Fitting a nanobody to a YbaK domain protein

A protein surface that mixes hydrocarbon side chains with polar groups poses a double problem. A binder gains by shielding the oily parts from water, but pays for every polar group it buries without a hydrogen-bond partner. The target here, a YbaK/aminoacyl-tRNA synthetase-associated domain-containing protein from Bacillota, presents such a mixture across its helices, strands and loops. The binder is a 123-residue nanobody. All structures and outcomes described here are computed, not measured.

Target sequence: MDLAHPEWNAKNLFIRDDKKRHYYLISVKGDKRVDLKTFRKRYGLRALSFASENDLLTIMGLTPGSVTPLGLLNDADCKVHFYLDAEFVGNLIGVHPNDNTATVWLNADTLVNLIKAHGNDVDIVELNG

Starting nanobody: QLQLVETGGGLVKPGGSLRLSCVVSGFFNAITIDAWVRQAPGKELEWVSTILQSQDVKYYEDSVRGRFTISTDNAKNTLYLQMSSLKPEDTAVYYCARWGFGSGGFVSGNGPWGQGTQVTVSS

Structure prediction before any mutation:
Amino acid sequence: MDLAHPEWNAKNLFIRDDKKRHYYLISVKGDKRVDLKTFRKRYGLRALSFASENDLLTIMGLTPGSVTPLGLLNDADCKVHFYLDAEFVGNLIGVHPNDNTATVWLNADTLVNLIKAHGNDVDIVELNG
Amino acid sequence: QLQLVETGGGLVKPGGSLRLSCVVSGFFNAITIDAWVRQAPGKELEWVSTILQSQDVKYYEDSVRGRFTISTDNAKNTLYLQMSSLKPEDTAVYYCARWGFGSGGFVSGNGPWGQGTQVTVSS
């Protein structure tokens, strides 16, 4: 079994709808592109844009350039819906502990379980770049 | 300026025990998430355990579950990792980390990692 792709860093997109009511975090392999128009249509969402720096700070406790799924553990109201690219299933995922100075590796399944136990909605989805 | 100082490492035989401590100073008066991570020689940093203080809920990487226990002592502003049934694969430098949102703003986890504490498990 191939347990590791140590060169794989996650790219994390912190997204909100046009009413600023629903928030999403999308984690994909670092070189993958995500088309927000396609994503919103597939999941029946409103128009999407990147969340603001203020949203990042107030909801996830993070500064720009340091977006990480671990920040969801700071989301006290569990308002952010986490979408993880299915490519990570059965593999390690690289995340940052609230800044970009270091990458920490854990099983993607463990990350999903941590976030679910915290209380956020989580979906594993196929994201085609 | 948040500072994290790890202690308690050492050389121990397989099956042995160690208790790691992480003293936190210079931080805001808000606690959210504390963690232990480790780095074996020539390897990447790996997550070991997390405690969600608001819920008193503890999580462990699969290979350490049942052998390691994370805890805190808020009166001493200290995070602990009790390690038992140690194995050679637990050999690593152990670091503590704190993620979170401070009462007067955001807690920056951007400070330098501490020096860490070396745990060596060898016959």

Numbering runs sequentially along each chain, without an antibody numbering scheme, and residues belong to the binder unless assigned to the target. Each trial alters the working design, meaning the best so far, and is compared with it.

The first trial makes the changes T32Y/G100D, in CDR1 and CDR3, and the nanobody is predicted to bind less strongly. The pair adds an aromatic ring and a negative charge. Neither the start nor the variant can be placed reliably on the target, so contacts offer no explanation.

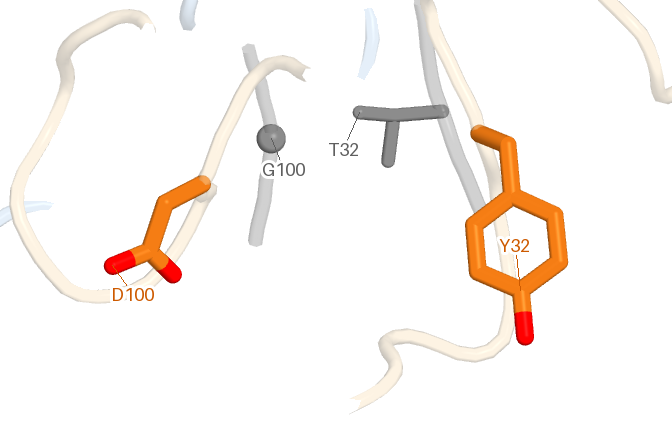
T32Y/G100D, with the old binder laid onto the new pose and no target residue near enough to draw; close-ups show old side chains in gray, new ones in orange and target residues in blue. In every panel, a dashed line is a polar contact in that particular model; the description keeps to bonds found in a majority of the models.

Variant Y59H, in CDR2, gives a predicted loss of affinity. Histidine offers a smaller, more polar ring than tyrosine, but the binding orientation remains uncertain, and so do that ring's partners.

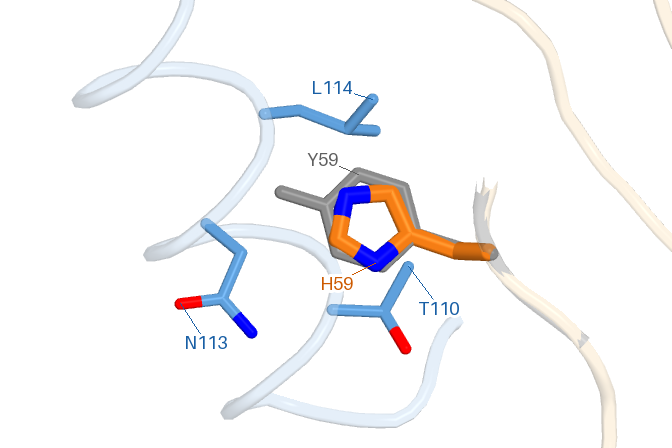
Y59H near target T110, N113 and L114, with the old binder overlaid on the new pose.

If Y59K goes ahead, the working design is expected to remain the better binder. Lysine replaces the ring with a flexible, positively charged chain that would be costly to bury, though there is no dependable pose to show whether it is buried.

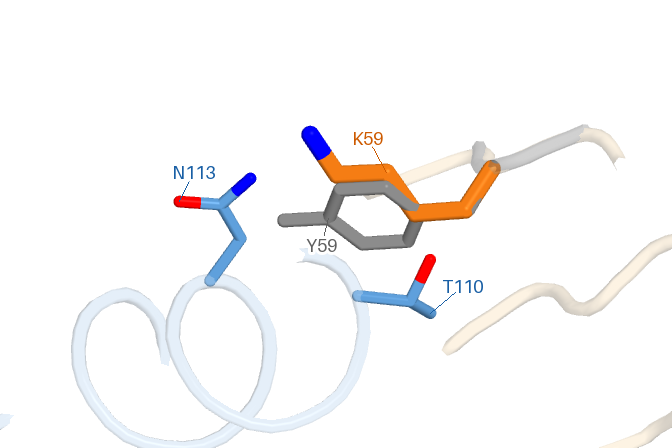
Y59K near target T110 and N113, with the old binder overlaid on the new pose.

With T50G/Y59R/G111S, the nanobody is predicted to bind less strongly. CDR2 loses a small side chain and gains a positive charge, while CDR3 gives up a flexible glycine. The placement is again unresolved, and no single change can be blamed. The start remains the working design.

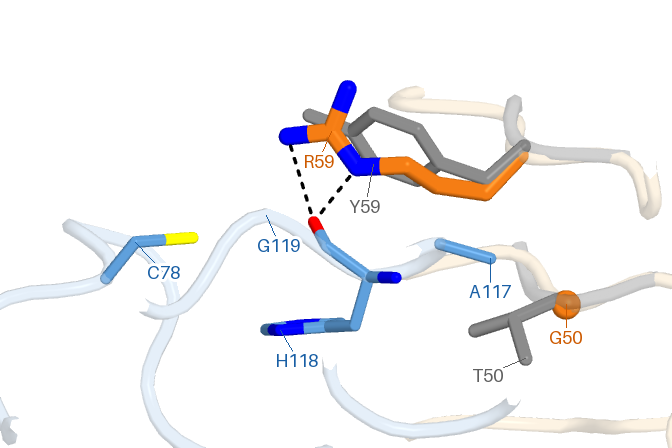
T50G/Y59R with target C78, A117, H118 and G119, the old binder overlaid on the new pose.

Variant Y59I gives a large predicted gain in affinity. The nanobody now takes a well-defined position, with I59 resting against L114 on a target helix. Isoleucine is compact, branched and nonpolar, a natural partner for leucine. A preference for hydrocarbon here would also fit the results with histidine, lysine and arginine. Y59I is carried forward.

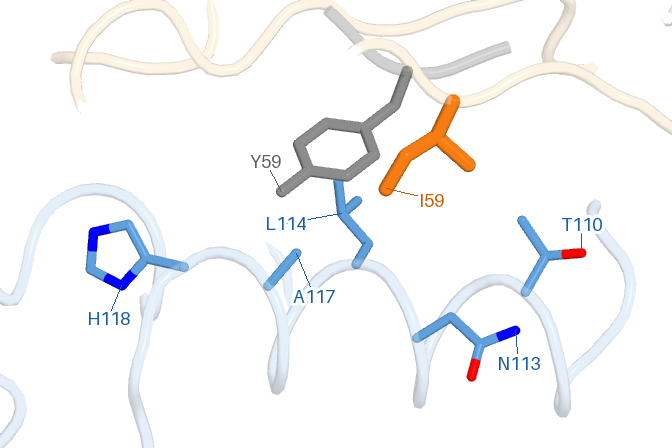
Y59I beside target T110, N113, L114, A117 and H118.

If G100W is made, the working design is predicted to stay ahead. G100 only grazes target N74, and tryptophan, for all its surface, finds no lasting partner. Framework W113 gains contact with target A102, which is evidently not enough. The loop may need glycine's small size or backbone freedom.

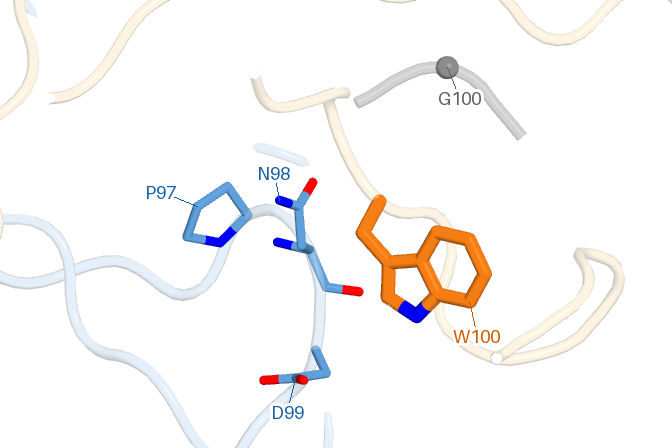
G100W with target P97, N98 and D99, the old binder overlaid on the new pose.

Changed by R98F/F101H/S103I in CDR3, the nanobody is expected to bind more strongly. Positions 98 and 101 keep their backbone hydrogen bonds to target N98 and N74, respectively. I103 lies against target N98, whereas serine had no consistent contact. Elsewhere, W113 reaches target A102 and W99 leaves target L73. The added packing may help, but the credit cannot be divided, and all three changes enter the working design.

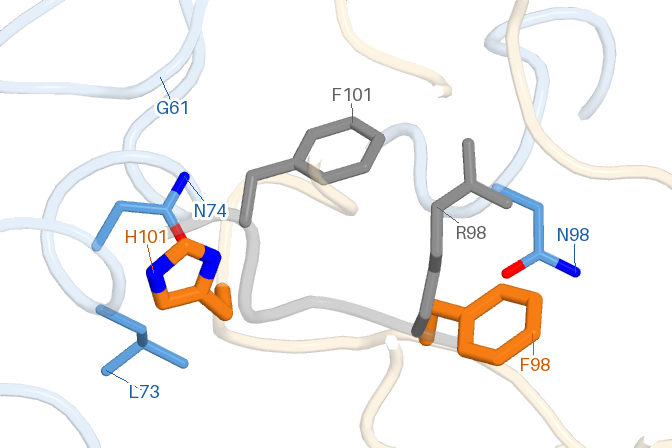
R98F/F101H among target G61, L73, N74 and N98.

Variant V107R/G111S comes out about level in predicted affinity. V107 skims target G61, L62 and T63, and arginine similarly skims target T63 and P64. Position 111 stays at the fringe of target N98 and D99. W99 regains target L73, while framework E44 loses its hydrogen bond to the backbone of target A4. These effects may cancel, and the changes are not kept.

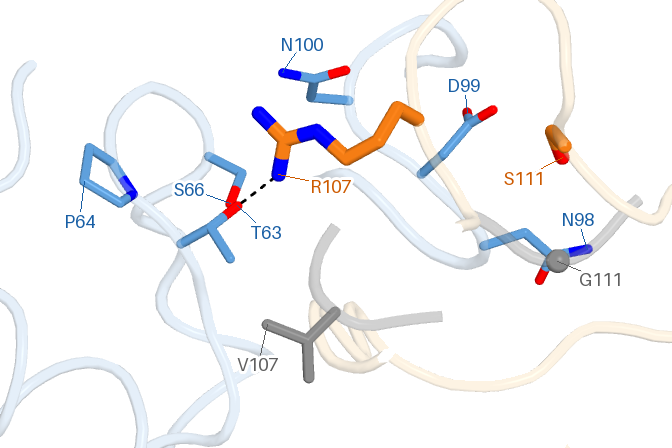
V107R/G111S near target T63, P64, N98 and D99, with the old binder overlaid on the new pose.

If L52Y/N110Q goes ahead, the working design is predicted to be the better binder by far. In CDR2, L52 nestles among target L114, A117 and H118. Tyrosine instead lies against target L73 and A117 and hydrogen-bonds to the backbone of target L114. Q110 gives up the contact N110 had with target D99. F98 gains a backbone pairing with target N98, but E44 and Q55 lose their bonds to the backbones of target A4 and H118. The new hydrogen bonds apparently do not repay the disturbed fit.

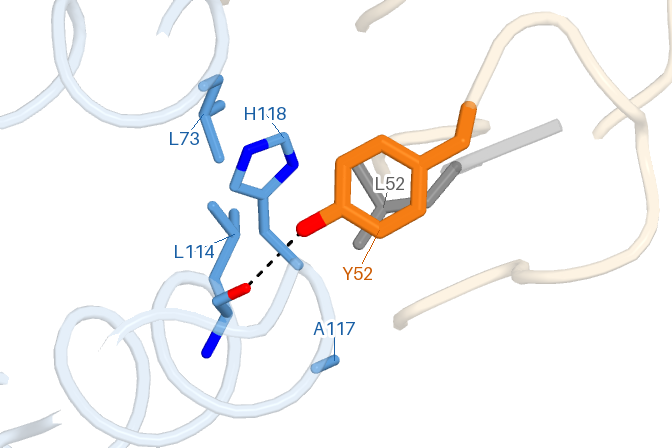
L52Y among target L73, L114, A117 and H118.

With G102Q/I103H, the nanobody is expected to bind about as strongly as before. Positions 101 and 102 lose their backbone hydrogen bonds to target N74, position 103 leaves target N98, and E44 loses its bond to target A4. The contacts do not explain why this costs so little. The working design stays as it is.

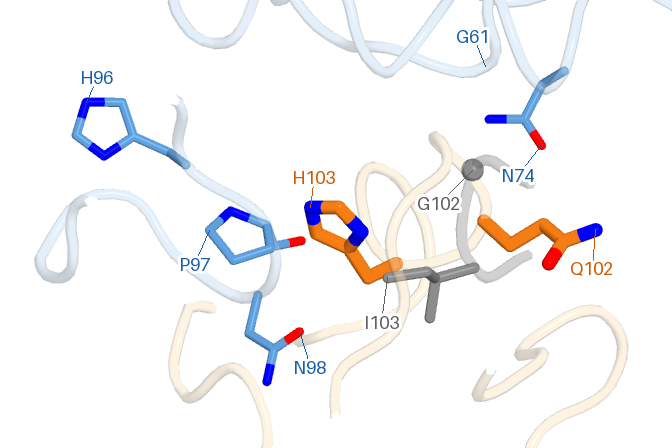
G102Q/I103H near target G61, N74, H96, P97 and N98.

Variant S108K/N110M brings a predicted loss of affinity. Position 108 trades a glancing contact with target T63 for one with target D99, and M110 merely brushes target N98 where N110 sat against target D99. The pose shifts: W99 exchanges target V104 for L73, and E44 and F98 lose their hydrogen bonds to target A4 and N98. The longer side chains may fit poorly together against these loops.

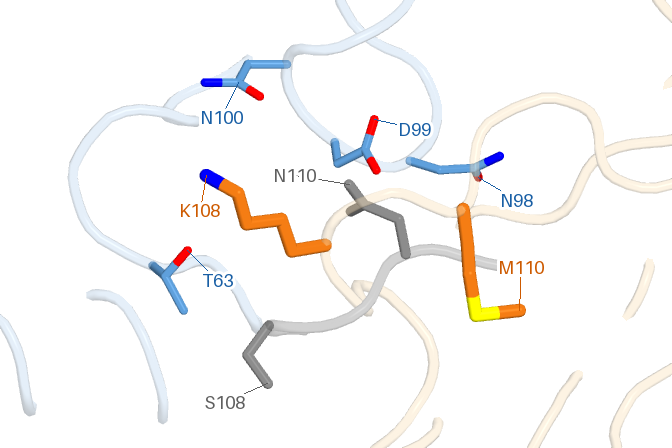
S108K/N110M near target T63, N98, D99 and N100.

Set against G100E/I103R/S108E, the working design is computed to remain the stronger binder. G100 lies lightly against target L70, L73 and N74, and glutamate keeps only the last. R103 leaves target N98 for a faint contact with target T58, and E108 loses touch with target T63. W99 gains target L73 as E44 loses its bond to target A4. None of the new charges finds a salt bridge, which may leave the lost contacts uncompensated.

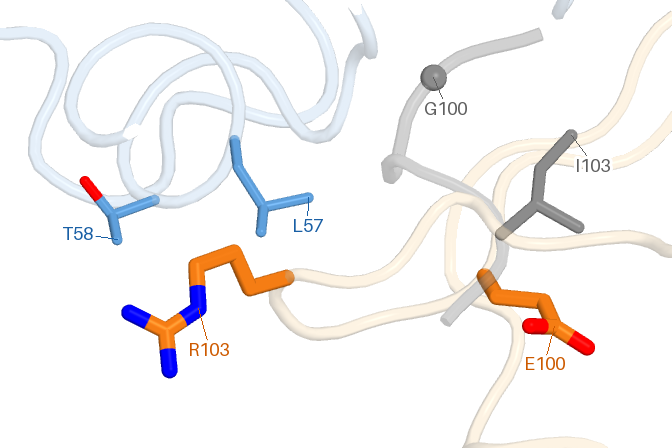
G100E/I103R with target L57 and T58, the old binder overlaid on the new pose.

Changed by L52W/N110Y, the nanobody is predicted to bind far less strongly. W52 keeps leucine's partners, target L114, A117 and H118, while position 110 moves from target D99 to P97. The pose shifts, bringing I33 against target L73, W47 against target L114, and W99 into a hydrogen bond with the backbone of target L70. However, Q55 loses both its packing and its bond at target H118, and E44 its bond at target A4. The larger rings may be accommodated only by seating the whole binder less well.

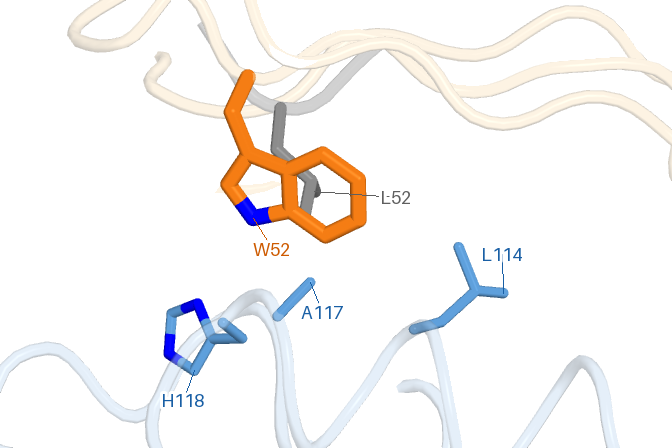
L52W beside target L114, A117 and H118.

Variant I59Y, which restores the starting residue, gives a large predicted loss of affinity. Tyrosine touches target A117 as well as L114, but L52 loses its own contact with target L114. Farther away, H101 loses its backbone bond to target N74, although A97 meets target P97 and G111 bonds to target D99. This single change suggests that the ring crowds a patch that isoleucine can share with L52.

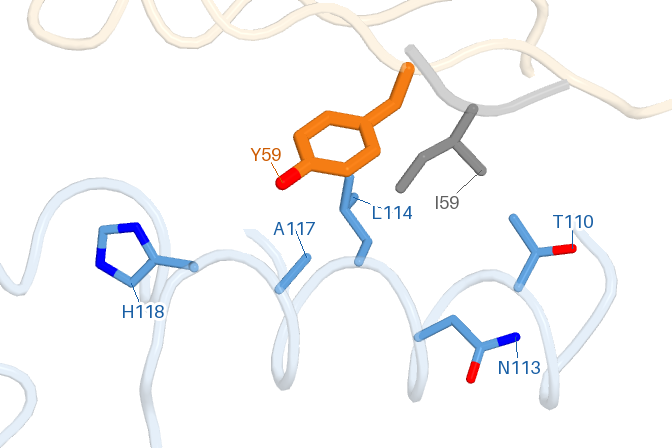
I59Y beside target T110, N113, L114, A117 and H118.

If W99F/S108L goes ahead, the working design is predicted to be outperformed. Phenylalanine keeps tryptophan's contacts with target L70, V95 and P97, giving up target V104. Where serine only brushed target T63, L108 settles against target L62 and forms a backbone-to-backbone hydrogen bond with target G61. The smaller ring seems sufficient, and leucine plausibly anchors another stretch of CDR3, though neither is tested alone. Both changes are carried forward.

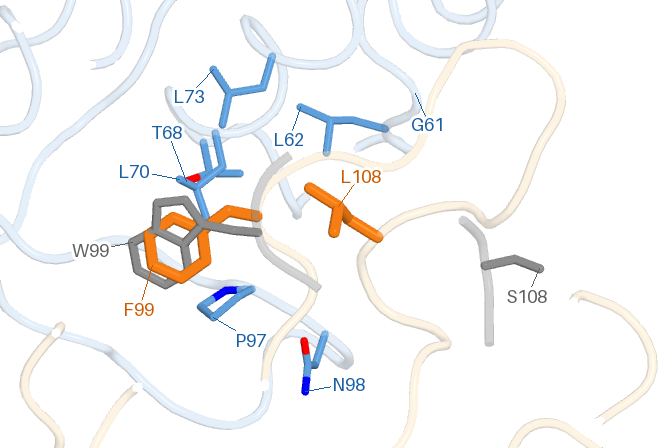
W99F/S108L among target G61, L62, L70, L73 and P97.

With L52R/V107A/L108I, the nanobody is expected to bind far less strongly. Arginine replaces leucine's packing against target L114, A117 and H118 with a hydrogen bond to that histidine, and Q55 loses its hold there. V107, by now seated against target L57 and L62, shrinks to an alanine that hardly reaches the target. I108 preserves leucine's contacts and adds target N74, so lost nonpolar packing at 52 and 107 is the likelier cause.

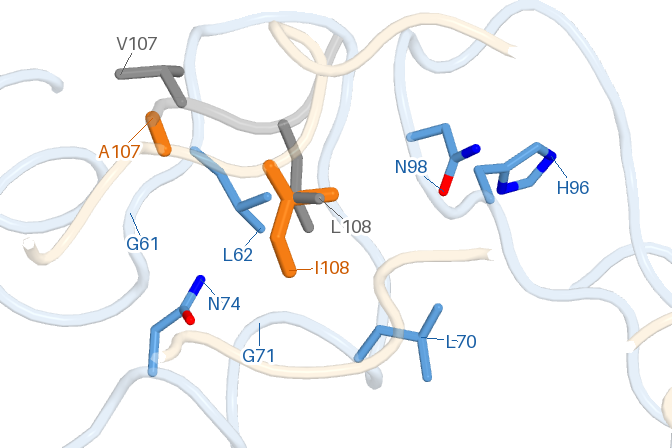
V107A/L108I near target G61, L62, L70 and N74.

Variant S54R leaves predicted affinity about the same. Serine has no regular partner, and arginine makes only passing contact with target A76 and H118. The position probably lies at the rim, where a charge can stay in water. The change is not adopted.

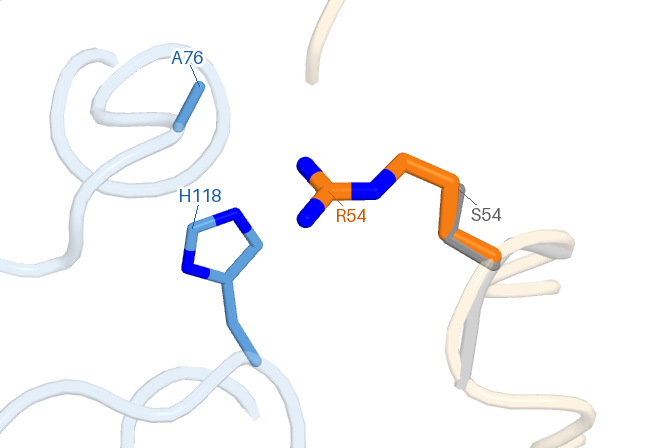
S54R near target A76 and H118.

If F98R/F99R is made, the working design is predicted to remain much the better binder. Position 98 loses its packing and backbone bond with target N98. R99 leaves target L70, V95 and P97 to lie against target L73 and bond to its backbone. The pose shifts, and although E44 meets target L3, H101 and G111 lose their bonds to target N74 and D99, and W113 parts from target N98. Arginine at 98 was compatible with an earlier pose, so charge at the oily site of F99 is the stronger suspect.

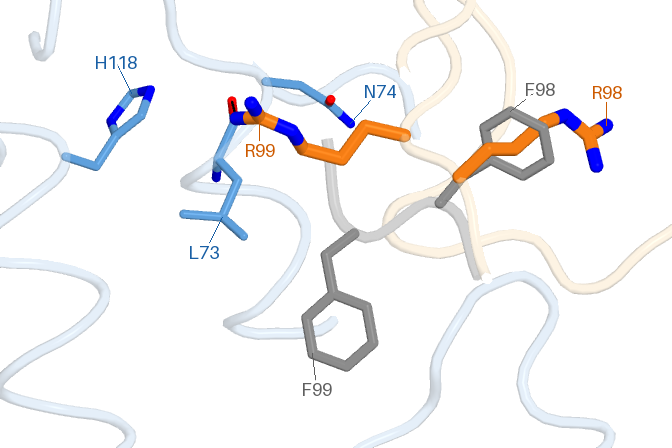
F98R/F99R with target L73, N74 and H118, the old binder overlaid on the new pose.

The best design overall carries Y59I/R98F/W99F/F101H/S103I/S108L. It has a confidently modelled interface and is predicted to bind far better than the start.

Final sequence: QLQLVETGGGLVKPGGSLRLSCVVSGFFNAITIDAWVRQAPGKELEWVSTILQSQDVKIYEDSVRGRFTISTDNAKNTLYLQMSSLKPEDTAVYYCAFFGHGIGGFVLGNGPWGQGTQVTVSS

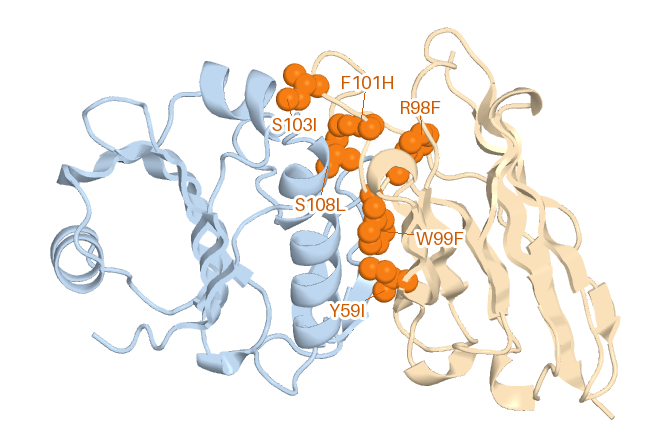
The final complex, with the target in pale blue, the binder in pale orange and side chains that differ from the start as orange spheres.

On the target helix bearing L114, A117 and H118, the predictions favor medium-sized aliphatic side chains: isoleucine at 59 and leucine at 52, supported by T50 and by Q55, which hydrogen-bonds to the target backbone. The evidence is firmest at 59, where single changes isolate the effect. In CDR3 they favor an aromatic ring at 99 against target L70, V95 and P97, and branched nonpolar residues at 107 and 108 against target L62.

The polar loops are met largely by the binder's backbone, with F98, G109 and P112 bonding to target N98, G111 to target D99, and H101 and G102 to target N74. The modelled framework contributes too, although it is never varied: V37, E44, L45, W47 and W113 cover the target strand from V104 to L106.

The predictions argue against rings or positive charges at 59, against replacing G100 and, on the evidence of combined changes, against bulk or charge at 52, charge at 99 or 108, and larger residues at 110. They favor side chains that fit while leaving their neighbors' contacts intact over those that add a contact by displacing others.